User: The target is the addiction module toxin RelE: MRVEYDPDFLKQLKKLDVRIRNRFKKVIIIFSKDPNNSVLNNHKLKDEWVGYRSIDVTNDYRAIYEEVKVGNETFAYFSAFGTHEELYSSIN

The starting antibody Fv, numbered sequentially along each chain, is: VH: QVQLVQSGSELKKPGASVKVSCKASGYTESSYKINWVRQAPGQGLEWMGWIHVEEGVPTYAQGFTGRFVFSLDTSVSTAYLQISSLKAEDTAVYYCARKVYIYDRELGSLVFTTVWGQGTTVTVSS VL: DIQMTQSPSTLSASVGDRVTITCRASQSIKSYFAWYQQKPGKAPKLLIYKASSLVSGVPSRFSGSGSGTEFTLTISSLQPDDFATYYCQQDYRGRYTFGQGTKLEIK

This is the structural model for those sequences.
């Protein structure tokens, strides 16, 4: 799975504690090899996030992506990173 | 290249219904959102909501949860906006729009733009 | 929903002028922000997404800046083709809001 990042995703990630950033680096290696690895808890999102997927980074932190098809290639485009509460507590 | 082609202009009486179509052509993914945007004469743009093509799930902006229904016919790659119980205030141009991703080889990354239909004028008068 | 307030509502300018249009969000929308151009009888055209990313094919005289609640569109040297109405838009968390528009007129 090819991985691409929204610049704002990378900006958000840089603001976080080095422990969280290092955990994401490990998680993305697992994801790139097998996005269906059970440790990721990879699942579709609903409601305002319909069309997006979530993977677990820590007990509380999630990385949000969508699958984007361009020509013959499928990309995992990561656009949001945050705690469960930060990502899902605001509807608007 | 992705194109959105809308149905022609409509002249309606108050109380009638209208169904505007938005047909997608060119390369289209199975997973994307079709937005509907209204523009009354001389007024600004007003987002009405979107419908997700793969999931078939609509989301409506505040103020558009009643007489406005988004739907799909995926067999002909077409989204629909239906407005019931038409009022004079519904006189407007109605647009459909979507996001399109492009791989930019010079940047080595994904970028995007938006693609809009040409607009459908709905006129409601006695 | 998040309110987007543009200023000015109308702007008169001459070819070659530097013009600035501002947009304020009622709450932080980070950089989930776009600028559109619309000419009479035409659909809107996306100029800038993510507050500052220029869409391919849009002239480099257009630029965007800002984050959080305050955003700016700048045209560095106004051309005849730039006389149009400009709309800001937020796209924070799957719900969109447009500003009321800024009409850019020839002086």
């Amino acid at each position: 799975m090819r991985v691409e990042y929204d610049p704002d995703f990378l900006k958000q990630l840089k603001k976080l504690d080095v422990r969280i950033r290092n955990r994401f680096k490990k998680v993305i290696i697992i994801f790139s090899k097998d996005p269906n690895n059970s440790v990721l808890n990879n699942h579709k999102l609903k409601d305002e996030w319909v069309g997006y997927r979530s993977i677990d980074v820590t007990n509380d932190y999630r990385a949000i992506y969508e699958e984007v098809k361009v020509g013959n290639e499928t990309f995992a485009y990561f656009s949001a990173f945050g705690t469960h509460e930060e990502l899902y507590s605001s509807i608007n | 290249q992705v194109q959105l082609v809308q149905s022609g202009s409509e002249l309606k009486k108050p109380g009638a219904s209208v169904k505007v179509s938005c047909k997608a052509s060119g390369y289209t993914e199975s997973s994307y959102k079709i937005n509907w945007v209204r523009q009354a004469p001389g007024q600004g743009l007003e987002w009405m909501g979107w419908i997700h093509v793969e999931e078939g799930v609509p989301t409506y902006a505040q103020g558009f949860t009643g007489r406005f229904v988004f739907s799909l016919d995926t067999s002909v790659s077409t989204a629909y906006l239906q407005i019931s119980s038409l009022k004079a205030e519904d006189t407007a141009v109605y647009y459909c729009a979507r996001k399109v991703y492009i791989y930019d080889r010079e940047l080595g990354s994904l970028v995007f733009t938006t693609v809009w239909g040409q607009g459908t004028t709905v006129t409601v008068s006695s | 929903d998040i309110q987007m307030t543009q200023s000015p509502s109308t702007l008169s300018a001459s070819v070659g002028d530097r013009v600035t249009i501002t947009c304020r969000a009622s709450q932080s929308i980070k950089s989930y922000f776009a600028w559109y151009q619309q000419k009479p009888g035409k659909a809107p055209k996306l100029l800038i997404y993510k507050a500052s990313s220029l869409v391919s094919g849009v002239p480099s005289r257009f630029s965007g800046s800002g984050s959080g609640t305050e955003f700016t569109l700048t045209i560095s040297s106004l051309q005849p083709d730039d006389f149009a109405t400009y709309y800001c838009q937020q796209d924070y968390r799957g719900r969109y809001t447009f500003g009321q528009g800024t009409k850019l007129e020839i002086k």

Advisor: All structures and outcomes here are computed predictions, with no measurements behind them.

User: What does the heavy-chain replacement H:E29V do? The glutamate grazes target K69.

Advisor: It is predicted to be harmful, so the starting design remains the parent. Valine packs against target V70 and the pose shifts: H:S30 and H:Y32 engage target strand E67–K69, while H:H52 and H:E55 lose their packing on target V50, and H:H52 also leaves G51. Those losses probably outweigh the gains.

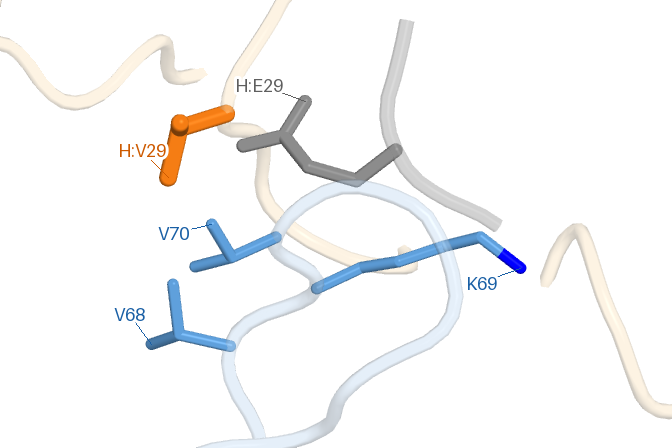
H:E29V near target V68, K69 and V70, with the old binder overlaid on the new pose (old side chain gray, new orange, target blue). Each close-up shows one of several predicted models, with close polar atoms joined by dashes; the text follows the consensus of the predictions, so the two can differ.

User: And H:K33D, where lysine lightly touches target E48 and V50?

Advisor: Predicted binding is much weaker, and the mutant is dropped. No reliable pose emerges, but reversing the charge beside the target's acidic E48 plausibly causes repulsion.

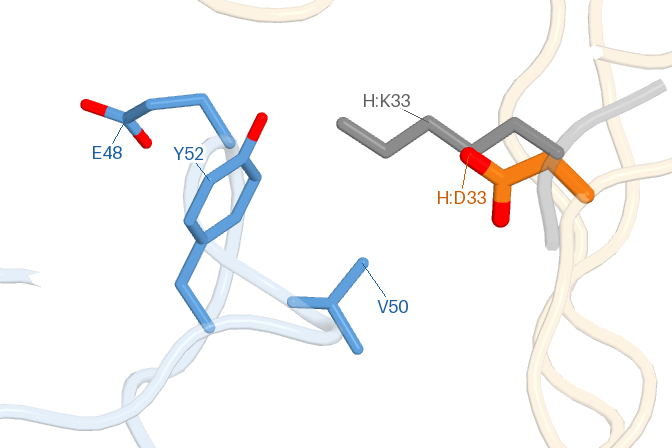
H:K33D with target E48, V50 and Y52.

User: In the light chain, L:S31 has no consistent target contact. What about L:S31A?

Advisor: It is predicted to be harmless. Alanine makes no stable contact either, which may explain the indifference. The parent keeps serine.

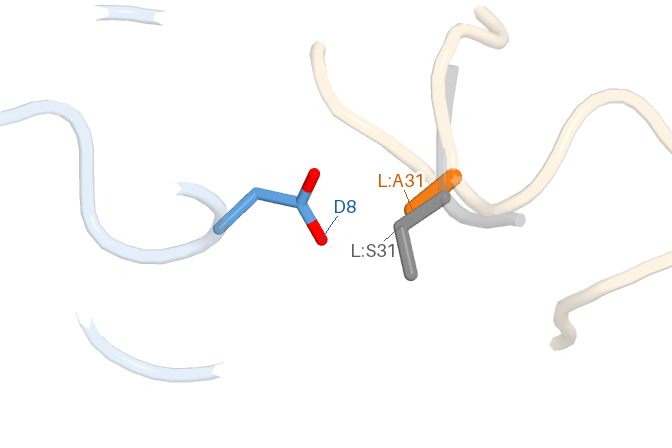
L:S31A with target D8.

User: H:E55 forms a salt bridge with target K44 and rests against V50. How does H:E55A fare?

Advisor: It comes out level in the prediction and is not kept. Alanine only brushes target V50, but neighboring H:E54 takes over the bridge to K44, probably compensating.

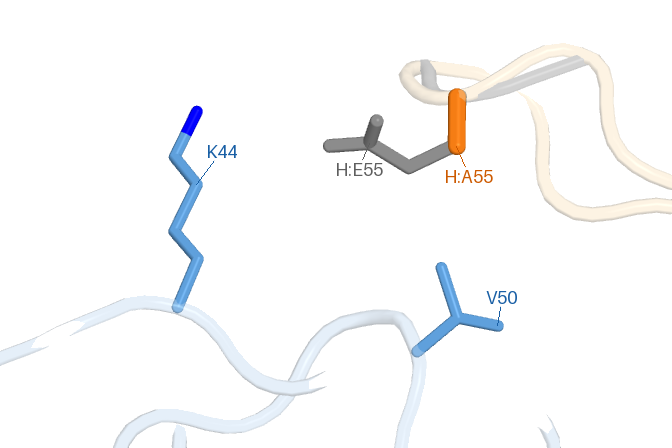
H:E55A with target K44 and V50.

User: What about H:I102S, in CDR-H3? Isoleucine makes no lasting target contact.

Advisor: The predicted effect is positive, and this mutant becomes the parent. Serine grazes target V70, and adjacent H:Y103 gains packing against target R2. A smaller residue may let the loop settle better, though serine's own contact explains little.

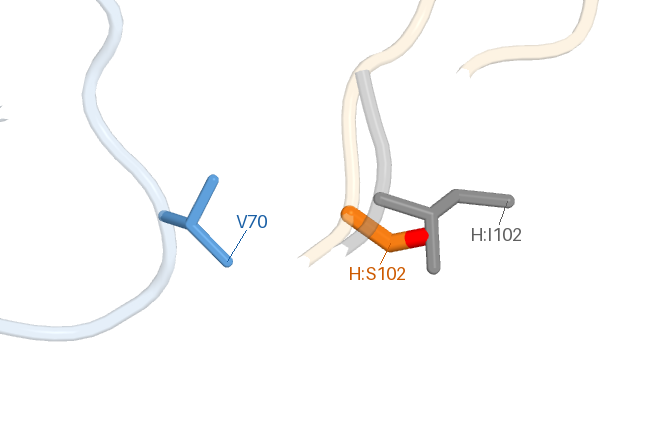
H:I102S with target V70.

User: L:G94, in CDR-L3, just brushes target E48. What does L:G94F do?

Advisor: It is predicted to boost binding and is carried forward. Phenylalanine lies against target E48, W49 and Y52, although H:L110 loses its packing on target E4. The ring likely covers an aromatic patch that glycine, lacking a side chain, leaves exposed.

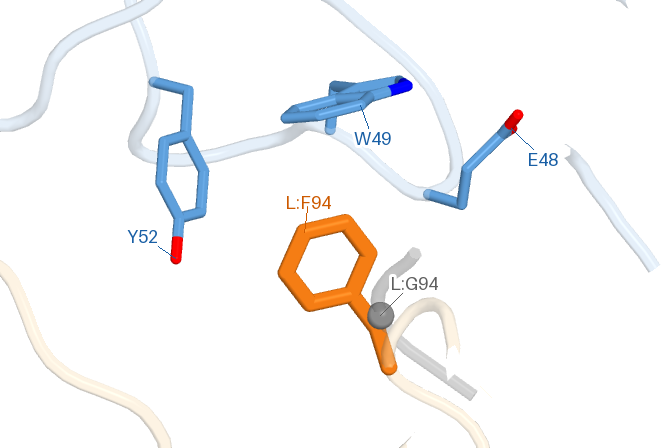
L:G94F with target E48, W49 and Y52.

User: And H:K33R+H:S109R+L:K30L? H:K33 skims target E48 and V50, H:S109 skims target E4, and L:K30 has no regular contact.

Advisor: This mutant comes out behind in the prediction, so the parent stands. H:R33 hydrogen-bonds to target V50's backbone, packs against Y52 and forms a salt bridge with E66. L:L30 meets target D8, while H:R109 only grazes E4. However, H:Y101 loses its hydrogen bond and packing with target E66, and H:H52 leaves V50. H:R33 may be competing with H:Y101 here, but no single replacement can be blamed.

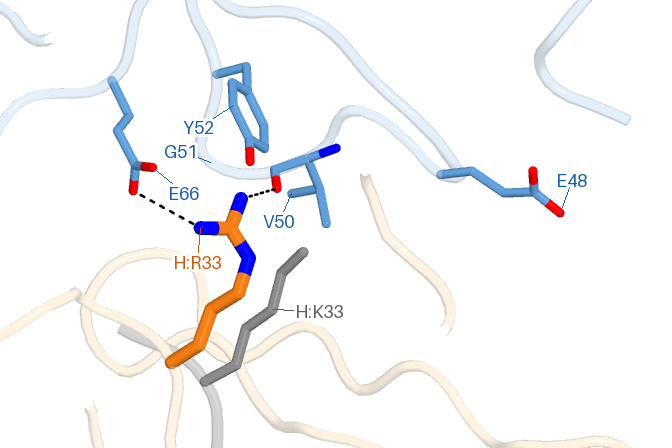
H:K33R with target E48, V50, G51, Y52 and E66.

User: What about H:S31N+H:K33R+H:F112W? H:S31 lightly touches target G51, H:K33 skims E48 and V50, and H:F112 lacks a stable target contact.

Advisor: The combination is predicted to be helpful and becomes the parent. H:N31 hydrogen-bonds to the target backbone at G51 and E67, and H:R33 does so at E48 and V50. H:W112 has no consistent target contact. These backbone bonds plausibly secure the target loop, and this time H:Y101 keeps its hold on E66. Individual contributions remain unresolved.

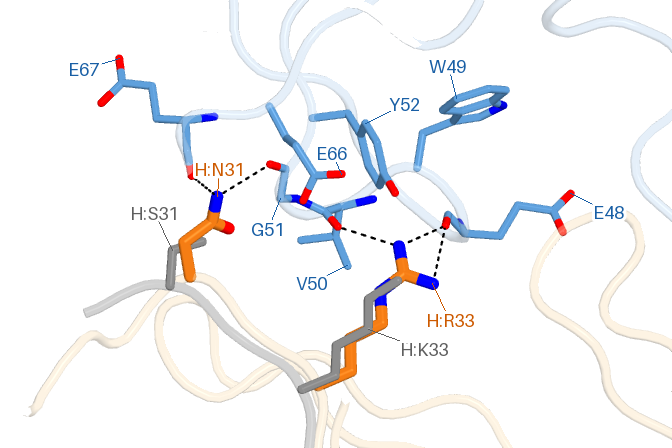
H:S31N+H:K33R with target E48–Y52, E66 and E67.

User: H:H52 sits against target V50 and G51. What happens with H:H52D?

Advisor: The predicted effect is negative, so histidine stays. Aspartate packs only against target V50, and H:N31 loses its bond to E67's backbone. A smaller, charged side chain probably covers this loop less well.

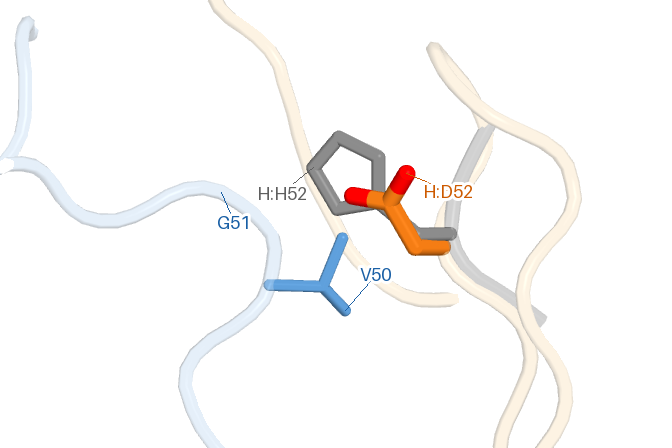
H:H52D with target V50 and G51.

User: And H:S109L, where serine barely reaches target E4?

Advisor: Predicted binding is essentially unchanged, as is the parent. Leucine only skims target E4 and P7, apparently burying too little surface to matter.

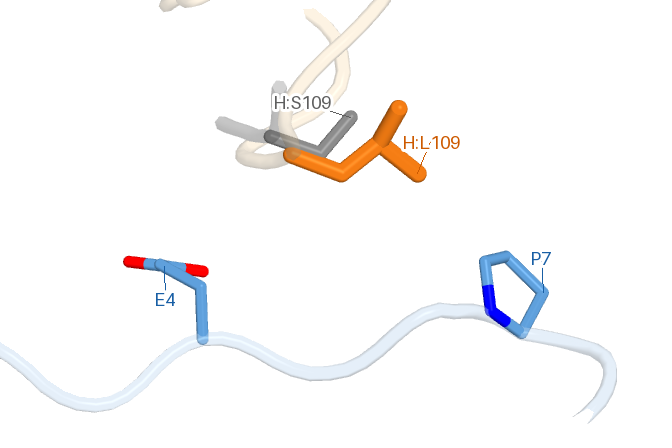
H:S109L with target E4 and P7.

User: H:V57 packs against target V50. How does H:V57Y compare?

Advisor: The predicted effect is neutral, and valine stays. Tyrosine retains target V50 and adds D47, but packing against a charged loop residue may be worth little.

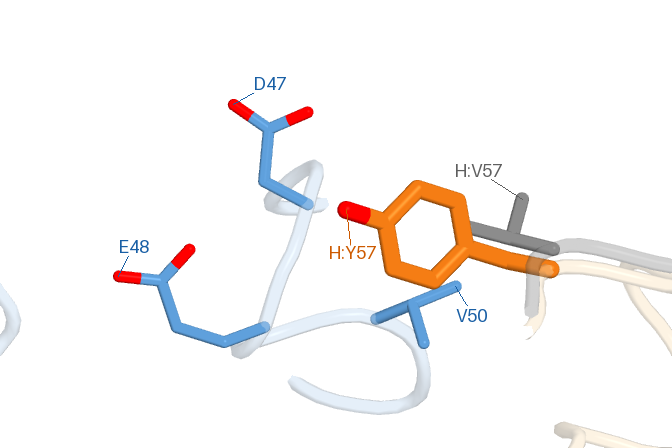
H:V57Y with target D47, E48 and V50.

User: What of H:E29V+H:E55H+L:R93P? H:E29 grazes target K69, H:E55 pairs with K44 and packs against V50, and L:R93 brushes E48, L87 and I91.

Advisor: This mutant falls far behind in the prediction and is discarded. H:H55 keeps the packing on target V50 without the salt bridge, while H:V29 and L:P93 make no stable contact. H:E29V is already unfavorable alone, and proline could distort the loop carrying L:F94. The lost bridge is a less convincing cause, given the tolerance of H:E55A, but the effects cannot be separated.

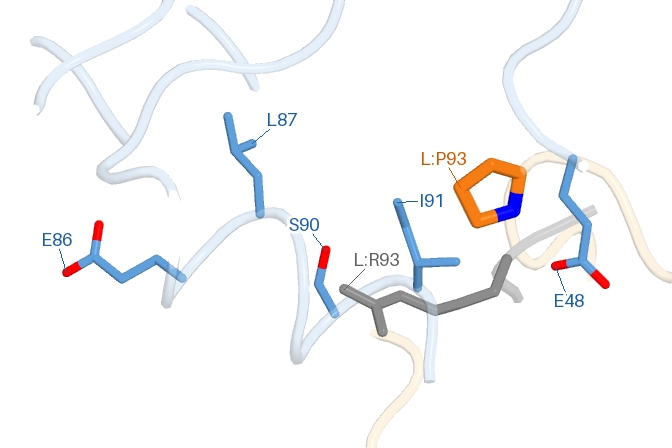
L:R93P with target E48, E86, L87, S90 and I91.

User: Back at the serine that skims target E4, what does H:S109I do?

Advisor: It is predicted to be harmless, but is not adopted. Isoleucine also just grazes target E4, suggesting that this position lies at the rim of the interface.

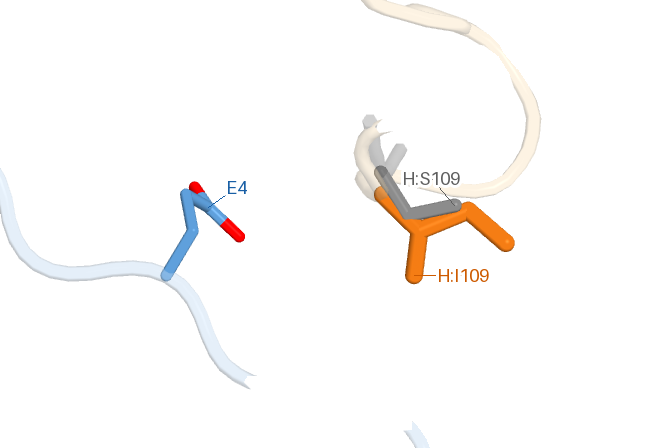
H:S109I with target E4.

User: And H:V57I, at the valine resting on target V50?

Advisor: It ties with the parent in the prediction, so valine remains. Isoleucine packs against the same residue, and its extra carbon seems to add nothing.

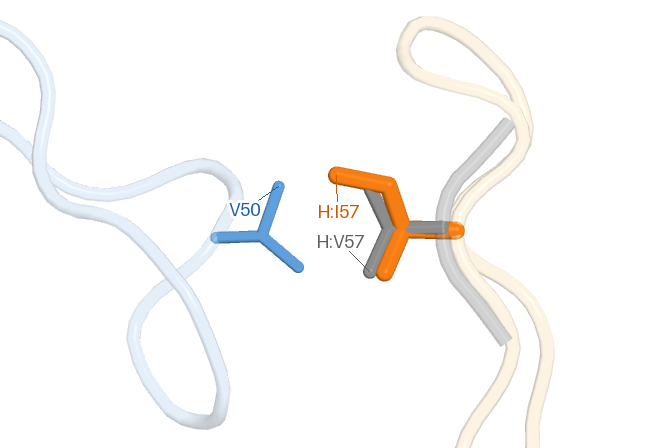
H:V57I with target V50.

User: L:R95 has no persistent target contact. What about L:R95Q?

Advisor: Predicted binding stays about the same, and the parent is retained. Glutamine finds no steady partner either, so the charge here appears dispensable.

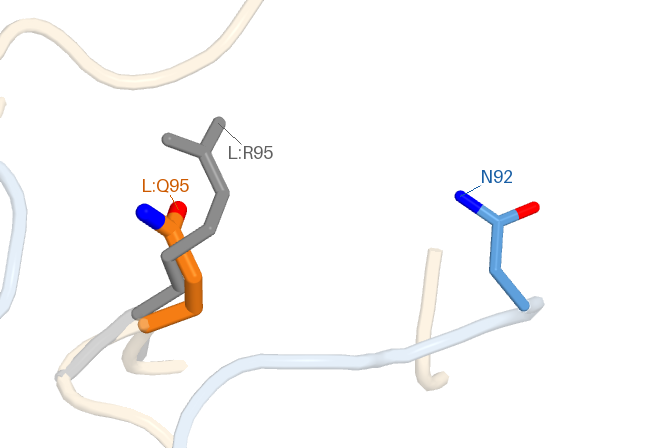
L:R95Q with target N92.

User: How about H:N31P+H:L110T+L:R95G? H:N31 bonds to the target backbone at G51 and E67, H:L110 lies against target F75 and Y77, and L:R95 has no regular contact.

Advisor: The set is predicted to diminish binding sharply and is dropped. With no dependable pose, any explanation is inference. Proline cannot donate asparagine's hydrogen bonds, threonine offers the target's aromatic rings less nonpolar surface, and glycine may loosen CDR-L3. Any of these could contribute.

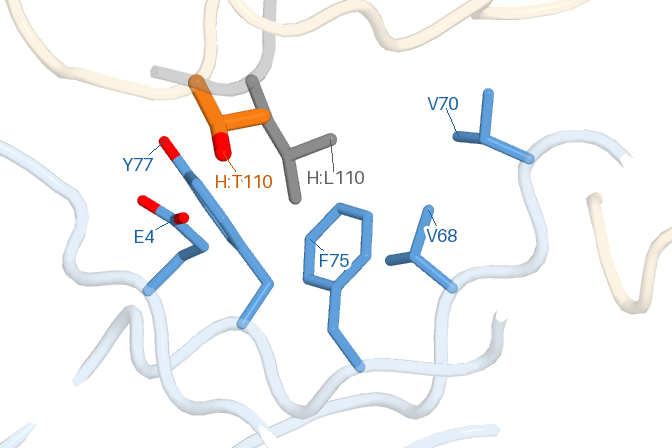
H:L110T with target E4, V68, V70, F75 and Y77.

User: And H:N31D+H:Y103H+H:L110M? H:N31 and H:L110 have those same contacts, while H:Y103 hydrogen-bonds to target R2 and packs against R2 and F75.

Advisor: The predicted effect is strongly negative, so the parent stays. Again there is no trustworthy pose. Aspartate lacks the amide donor and brings negative charge toward an acidic surface, histidine has less reach than tyrosine, and methionine may fit less snugly than leucine. Which matters most is unknown.

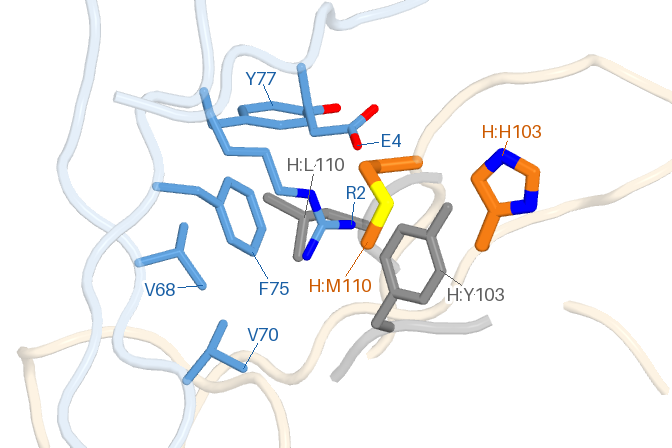
H:Y103H+H:L110M with target R2, E4, V68, V70, F75 and Y77.

User: Which design is best overall?

Advisor: The one carrying H:S31N+H:K33R+H:I102S+H:F112W+L:G94F, whose predicted binding is much stronger than the starting design's, with a confidently modelled interface: VH: QVQLVQSGSELKKPGASVKVSCKASGYTESNYRINWVRQAPGQGLEWMGWIHVEEGVPTYAQGFTGRFVFSLDTSVSTAYLQISSLKAEDTAVYYCARKVYSYDRELGSLVWTTVWGQGTTVTVSS VL: DIQMTQSPSTLSASVGDRVTITCRASQSIKSYFAWYQQKPGKAPKLLIYKASSLVSGVPSRFSGSGSGTEFTLTISSLQPDDFATYYCQQDYRFRYTFGQGTKLEIK

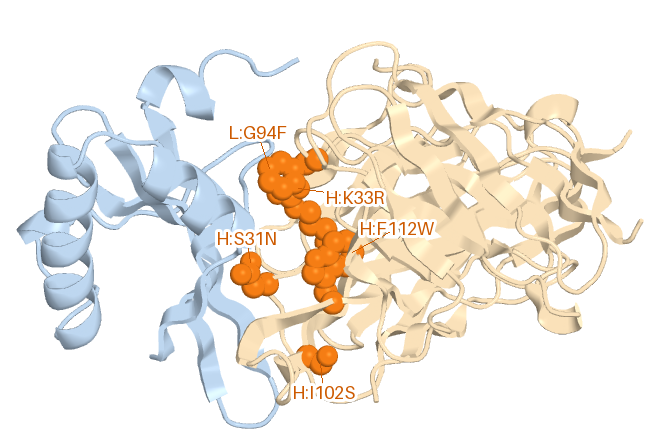
The final complex, with the target pale blue, the binder pale orange and side chains that differ from the start as orange spheres.

User: What does this target want from a binder?

Advisor: The predictions favor holding two regions together. At the target's E48–Y52 loop, they favor hydrogen-bond donors that reach the backbone, as H:N31 and H:R33 do, and an aromatic ring at L:F94 against W49 and Y52. H:W50, H:H52 and H:V57 pack around target V50.

On the target's strands, the favored design uses aromatic and nonpolar side chains: H:Y101 bonds to E66 and covers V68 and Y77, H:Y103 engages R2 and F75, and H:L110 lies against F75 and Y77. Between the tyrosines, small H:S102 is preferred to isoleucine. Salt bridges join L:K50 to target D6 and D8, and H:E55 to target K44, though the latter appears replaceable.

The predictions show no gain from extra bulk at H:V57 or H:S109. They disfavor aspartate at heavy positions 33 and 52, valine at H:E29, and the combinations that disturb H:N31 and H:L110 together. New contacts are a poor trade when they cost the existing hold on target V50, G51 or E66.